The target is an acetyltransferase domain protein from Eubacteriales.

Target sequence: MSNIIIREYKTQDWPRIEEIHDCARKIELQFAGLEDAFIPFAQAAIDEGLFDYTVVVGQLNDSVVGFVAYSEDEIAWIYVDPSVMRQGIGKSLVKHAIENTTCRPLMLEVLVGNEPALRLYEAMGFETLEILSGSMPGNESFKVSVHSMQLKTA

Starting minibinder sequence: MTRREAGLEFVRRVRQNARPGRWVEVYIRREDGEPVVVVERDSSLGARLALEARFSDEEEARRVVELLR

This is the structural model for those sequences.
Amino acid sequence: MSNIIIREYKTQDWPRIEEIHDCARKIELQFAGLEDAFIPFAQAAIDEGLFDYTVVVGQLNDSVVGFVAYSEDEIAWIYVDPSVMRQGIGKSLVKHAIENTTCRPLMLEVLVGNEPALRLYEAMGFETLEILSGSMPGNESFKVSVHSMQLKTA
Amino acid sequence: MTRREAGLEFVRRVRQNARPGRWVEVYIRREDGEPVVVVERDSSLGARLALEARFSDEEEARRVVELLR
């Protein structure tokens, strides 16, 4: 097993998590047929308030390869460098968020169509509470469906 | 299509988790003569999402909206 270390975000991580987000988010959107809705990390982080959350990074062999952003009741962001998939980084980041939050239900959202993420969260004990509909602000033609998922207890 | 064109009556706007520029917005529309409360919020996935609940009458729906303060 790879030696995965979870630590707090540091400002010098910005360029690396930007790179991770921009690669992984494009793939996430492709699963949902939303390729054209991509917004670069710098803009998305401002628009979605990334640093209103607790941000931690995952390291593999001293390289940052993923990050998660969470609050006491929500996992809001999780991205893993696609080049290091199948090494348990996503599971480790989700596990960290579960272990470091006390509010239940703990909530997260998954785009309908993102089956790999859905299966990961289900394996971690999350269940779909409902499927919500909406759109991407700024381009109302991008209709979206989202699994609203919850973890009731550990 | 605008929210008014979709039959949504605006009721309330509240800050979402004290975040600047993010709002929970509450509307009411009708479906088969029954009020439907619609709560819209921002998603960390970059989307604006809606949760809907149907009620038996207008007074009940508005009482529930008052509890969402």

Every structure and binding outcome here is a prediction drawn from a modelled interface, not a measurement.

The first variant makes the substitution A47F in strand 3 of the binder. The starting design has no reliable placement on the target, so A47 has no contacts to assign. In essence, A47F pushes predicted binding upward, and it is carried forward. The binder now takes a defined position, with F47 against target A37, L111, S135, M136 and V144. These residues form a largely nonpolar patch, which phenylalanine probably covers better than the single methyl group of alanine can.

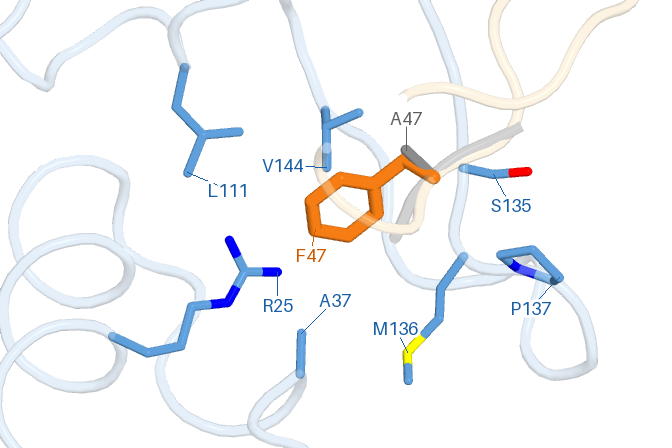
A47F is shown with the old side chain in gray, the new one in orange and target residues, including A37, L111, M136 and V144, in blue. Throughout, dashed lines are the polar contacts of just the one model drawn; the discussion ignores those that don't recur across predictions.

The next variant, F47V, puts a small branched side chain in place of the ring lying on that patch. In silico, F47V should make little difference to affinity for the target, and F47 stays. V47 reaches only target M136 and V144. This suggests that nonpolar contact with these two residues supplies much of the benefit, and that an aromatic ring is not essential.

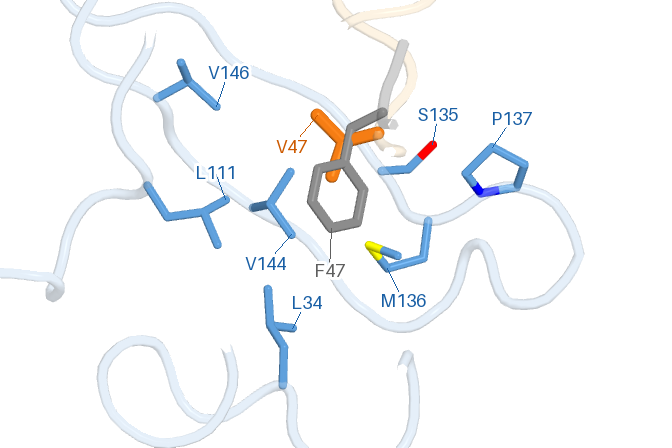
F47V is shown among target L111, S135, M136 and V144.

Further along strand 3, L49E replaces a leucine that rests on target L132 and V146. Carrying L49E, the binder forms a predicted interaction weaker than that of the best design so far, so L49 is retained. The variant no longer settles into a dependable position on the target. A likely reason is the cost of stripping water from a carboxylate beside two hydrocarbon side chains that offer it no polar partner.

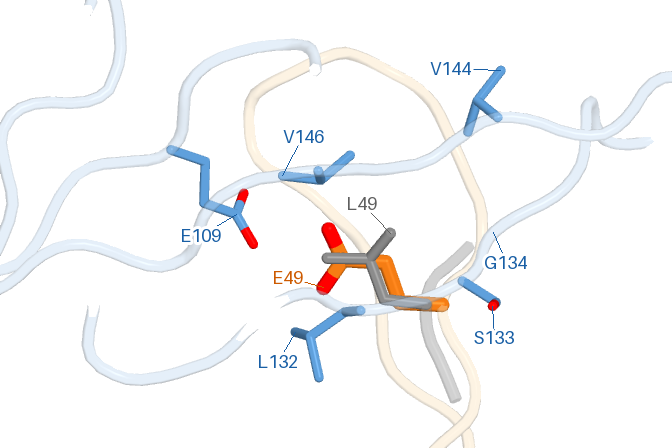
L49E is shown near target E109, L132, V144 and V146.

In helix 1 of the binder, N17I changes an asparagine that has no lasting contact with the target. Modelled binding under N17I is improved, and the substitution is kept. I17 lies against target E130 and L132. Elsewhere, binder R13 and R22 gain salt bridges to target E130 and E74, respectively, and binder Q16 meets target L129, while binder S43 loses its hydrogen bond to target E109. The nonpolar side chain may help seat the helix, bringing its neighbours within reach of partners.

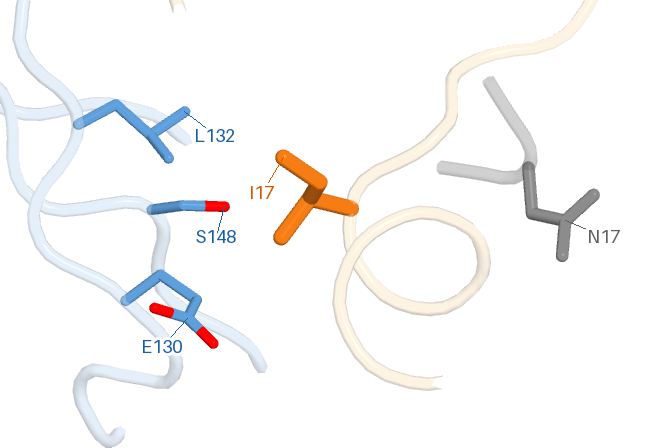
N17I is shown with target E130, L132 and S148, the old binder laid onto the new pose.

In strand 2, R41Y replaces an arginine that forms a salt bridge with target E109. The R41Y variant is predicted to bind the target better, and it becomes the best design so far. Y41 makes a hydrogen bond to E109 and also leans on target L132, so tyrosine plausibly suits this border between charged and nonpolar surface.

The surrounding contacts shift too, and may share in the gain. Binder Q16 leaves target L129 to rest on P105 and M107 and form a hydrogen bond with Q150. Binder I17 loses touch with target L132, and binder R19 gives up a salt bridge to target E109.

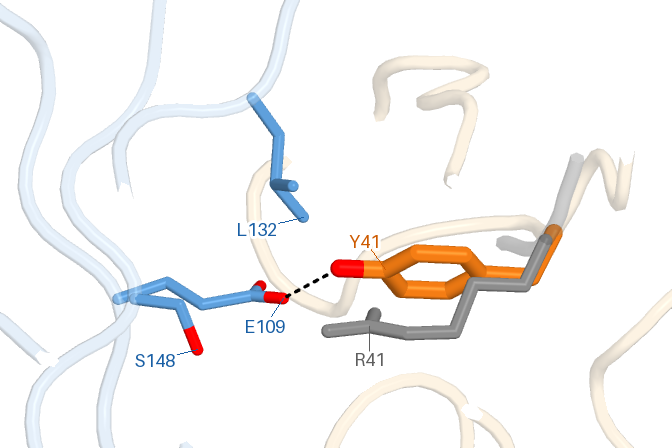
R41Y is shown beside target E109, L132 and S148.

R62E reverses a charge in binder helix 2, where the arginine makes no consistent target contact. In effect, R62E moves predicted binding neither up nor down, and R62 remains. The glutamate finds no partner either, so the charge here probably lies too far from the target to matter.

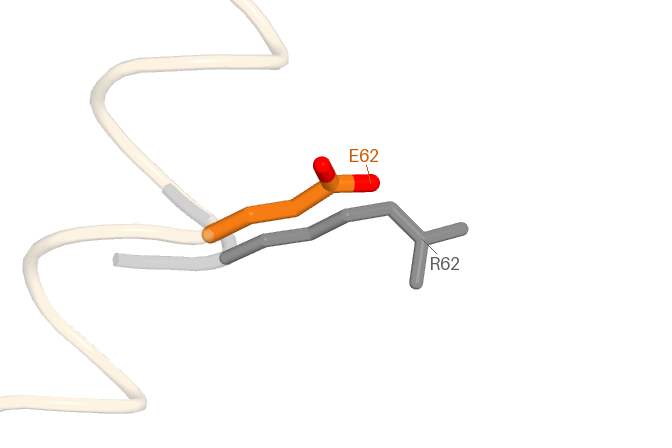
R62E is shown with no target residue close enough to draw.

Also in helix 2, L67V shortens a leucine that does not engage the target. In silico, L67V should leave affinity about where it is, and it is not adopted. V67 likewise stays off the interface, and the binder appears to tolerate the smaller nonpolar side chain near its C terminus.

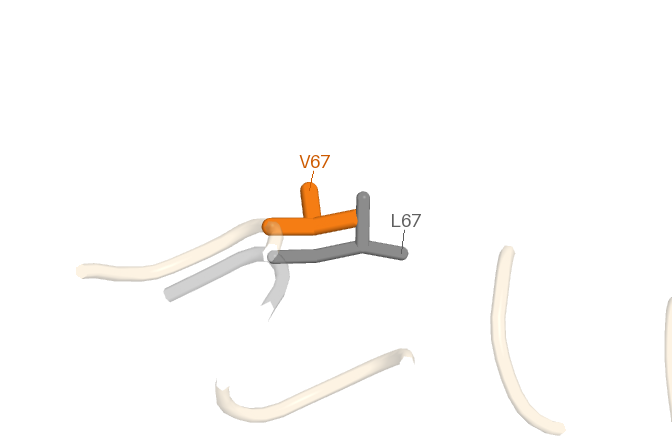
L67V is shown with no target residue in drawing range.

In strand 1, I28V removes one carbon from an isoleucine with no persistent target contact. Carrying I28V, the binder is expected to interact far more weakly than the best design so far, and I28 is retained. V28 does not engage the target either, yet binder R13 loses its packing and salt bridge with target E130, and binder Q16 leaves target P105. Binder R19 gains a salt bridge to target E48. Contacts at position 28 cannot explain the result, although altered packing within the binder might displace helix 1.

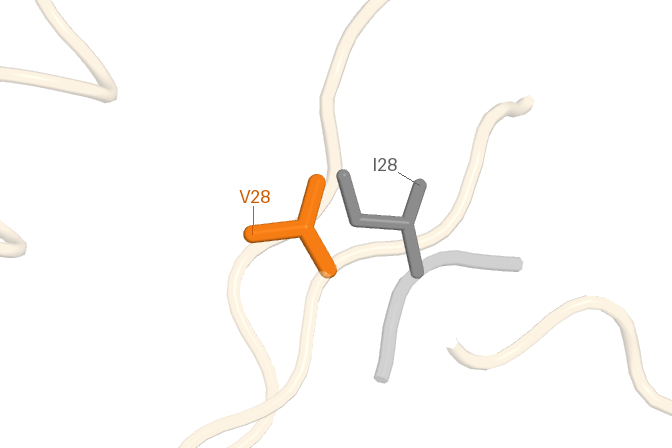
I28V is shown without target residues, none being near enough.

Back in strand 3, L51I exchanges a leucine touching target L132 for its isomer. Predicted binding under L51I is essentially preserved, and L51 stays. I51 touches the same target residue, which suggests that this nonpolar contact accepts either pattern of branching.

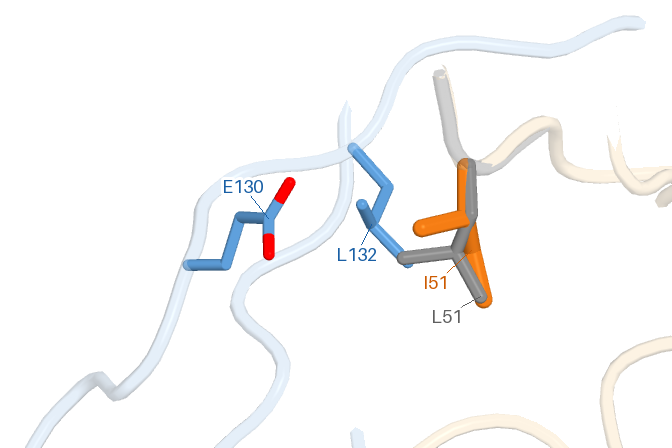
L51I is shown next to target E130 and L132.

Q16A truncates the helix 1 glutamine that rests on target P105 and M107 and forms a hydrogen bond with target Q150. The Q16A variant is predicted to bind far worse and is set aside. A16 has no stable target contact. Binder R13 also loses its hold on target E130, and binder I17 comes away from target L129. Binder R22 gains a hydrogen bond to the backbone of target E48, and binder Y41 presses against target E109, but these evidently do not compensate. Glutamine may help fix the whole helix in place.

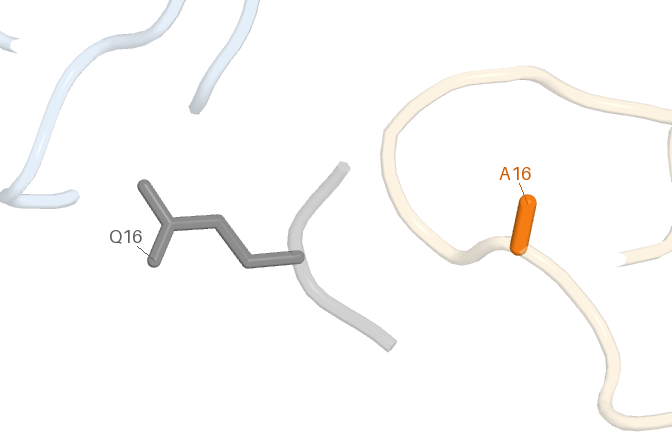
Q16A is shown with the old binder laid onto the new pose and no target residue near enough to draw.

Q16V puts a branched nonpolar side chain in place of the same glutamine, the partner of target P105, M107 and Q150. Overall, Q16V pushes computed binding sharply downward, so Q16 remains. V16 keeps none of those contacts, and binder R13 and I17 again lose target E130 and L129. Binder R19 now touches target Y53, and binder R22 forms a salt bridge and a hydrogen bond with target E48. Valine probably lacks both the reach and the polar tip that this site calls for.

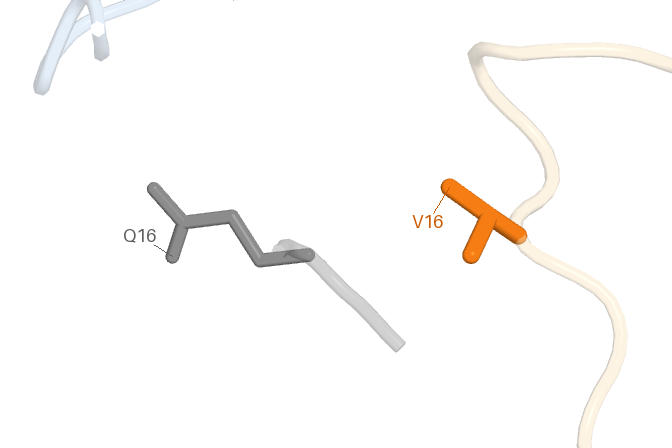
Q16V is shown with the old binder superimposed on the new pose and no target residue in range.

L45A trims a leucine in the binder loop between strands 2 and 3. Its side chain nestles among target E109, V110, L111 and V146, and its backbone forms a hydrogen bond with target R25. In silico, L45A should lower affinity for the target, and L45 is kept. A45 preserves the bond to R25 and adds a backbone hydrogen bond to E109, which binder S44 now also engages through both backbone and side chain. The leucine's packing is gone, however, and the added polar contacts apparently cannot repay the loss of buried nonpolar surface.

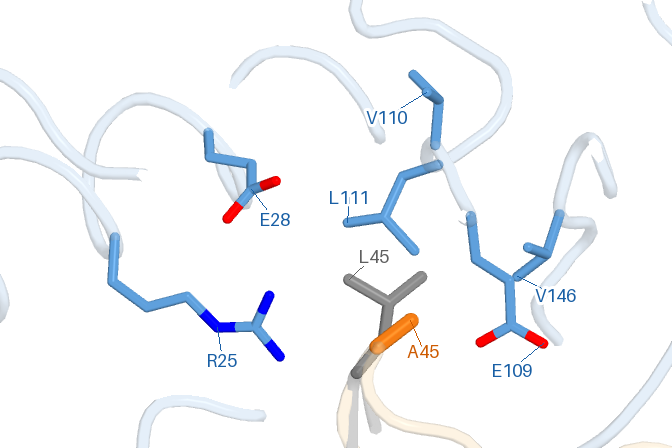
L45A is shown among target R25, E109, V110, L111 and V146.

Q16L substitutes a hydrocarbon side chain of similar size for the glutamine that contacts target P105, M107 and Q150. Carrying Q16L, the binder forms a modelled interaction far weaker than that of the best design so far, and the variant is dropped. L16 finds no regular partner, and the links from binder R13 to target E130 and from binder I17 to target L129 disappear. Binder Y41 and L51 gain packing on target E109 and E130, respectively. Bulk alone seems unable to stand in for the amide.

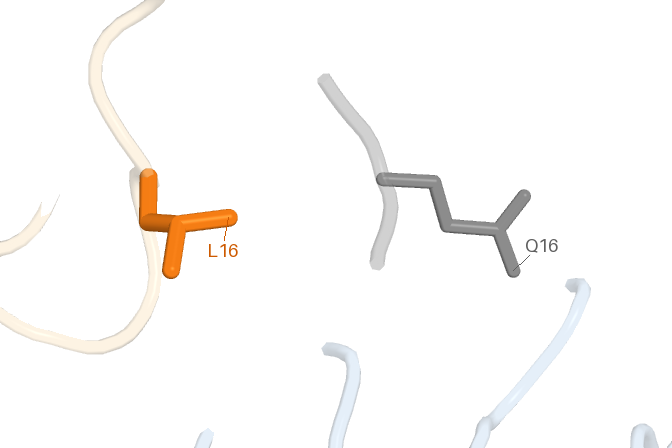
Q16L is shown with the old binder overlaid on the new pose and no target residue close enough to include.

In strand 3, R48T replaces an arginine that lies against target P137 and shares a backbone-to-backbone hydrogen bond with target S135. Computed binding under R48T is about unchanged, and R48 stays. T48 loses the P137 contact but keeps the hydrogen bond. The main chain, pairing with a target strand, is probably what counts at this position.

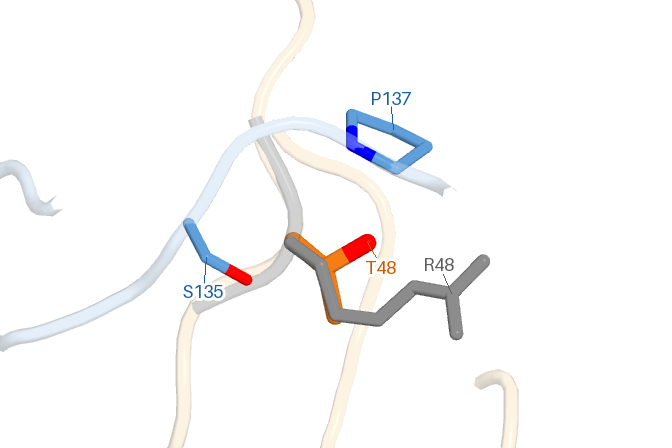
R48T is shown beside target S135 and P137.

In helix 1, V11R introduces a charge in place of a valine with no sustained target contact. The V11R variant is expected to bind the target better, and it becomes the best design so far. R11 has no steady partner on the target either, so the contacts do not explain the gain. Arginine's greater helix propensity or a long-range attraction to acidic target residues could contribute, but both ideas are conjecture.

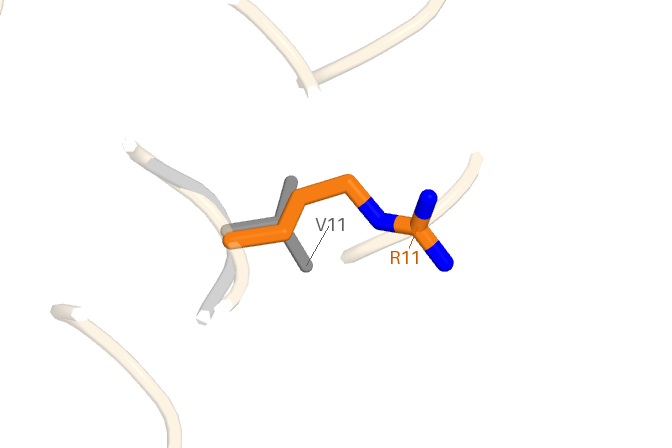
V11R is shown with no target residue near enough to appear.

Q16M places a long, flexible thioether side chain where glutamine meets target P105, M107 and Q150. On balance, Q16M drives predicted binding steeply downward, and it is not kept. M16 holds no lasting target contact. Binder I17 loses target L129 and E130, and binder R19 loses its salt bridge to target D73, although binder Y41 gains packing on target E109. Methionine has ample reach, so the likeliest deficit it shares with alanine, valine and leucine is the missing amide that bonds to Q150.

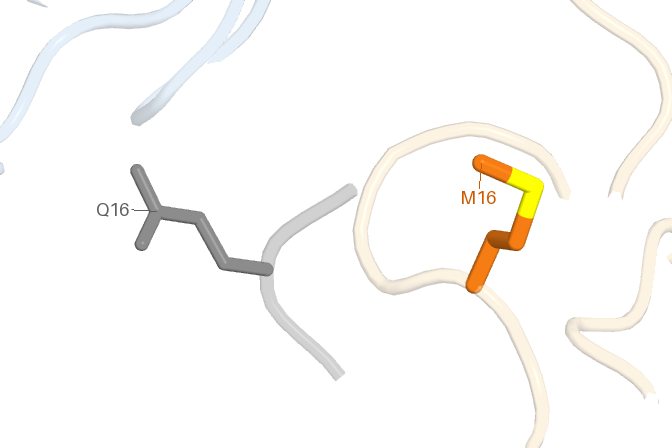
Q16M is shown with the old binder laid onto the new pose and no target residue within drawing distance.

The best design overall carries V11R/N17I/R41Y/A47F. It has a confidently modelled interface and is predicted to bind far better than the starting design.

Final sequence: MTRREAGLEFRRRVRQIARPGRWVEVYIRREDGEPVVVVEYDSSLGFRLALEARFSDEEEARRVVELLR

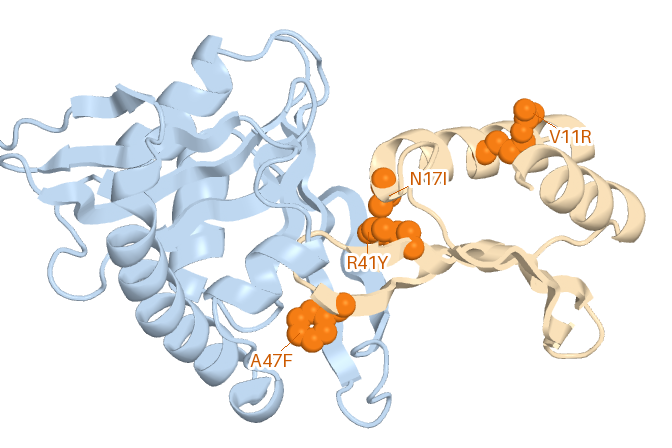
The final complex is shown with the target in pale blue, the binder in pale orange and the side chains that differ from the start as orange spheres.

Against this target, the predictions favor a binder that lays nonpolar side chains across target L111, L132, M136, V144 and V146. On the binder, that means leucine at 45 and 49, phenylalanine or valine at 47, and leucine or isoleucine at 51. The backbones of binder residues 48 and 50 pair with target S135 and S133, and either arginine or threonine serves at 48. At binder position 41, tyrosine is preferred to arginine and engages both target E109 and L132.

Along helix 1, the predictions favor glutamine at 16, bonded to target Q150, isoleucine at 17, against target L129 and E130, and arginine at 11 despite its lack of direct contact. Binder R13, R19 and R22 complement the acidic target residues E130, D73 and E74, though no variant tests them directly. The changes to avoid, by these predictions, are a nonpolar replacement for Q16, a negative charge at 49, truncation of L45, and shortening of I28, even though that residue lies outside the interface.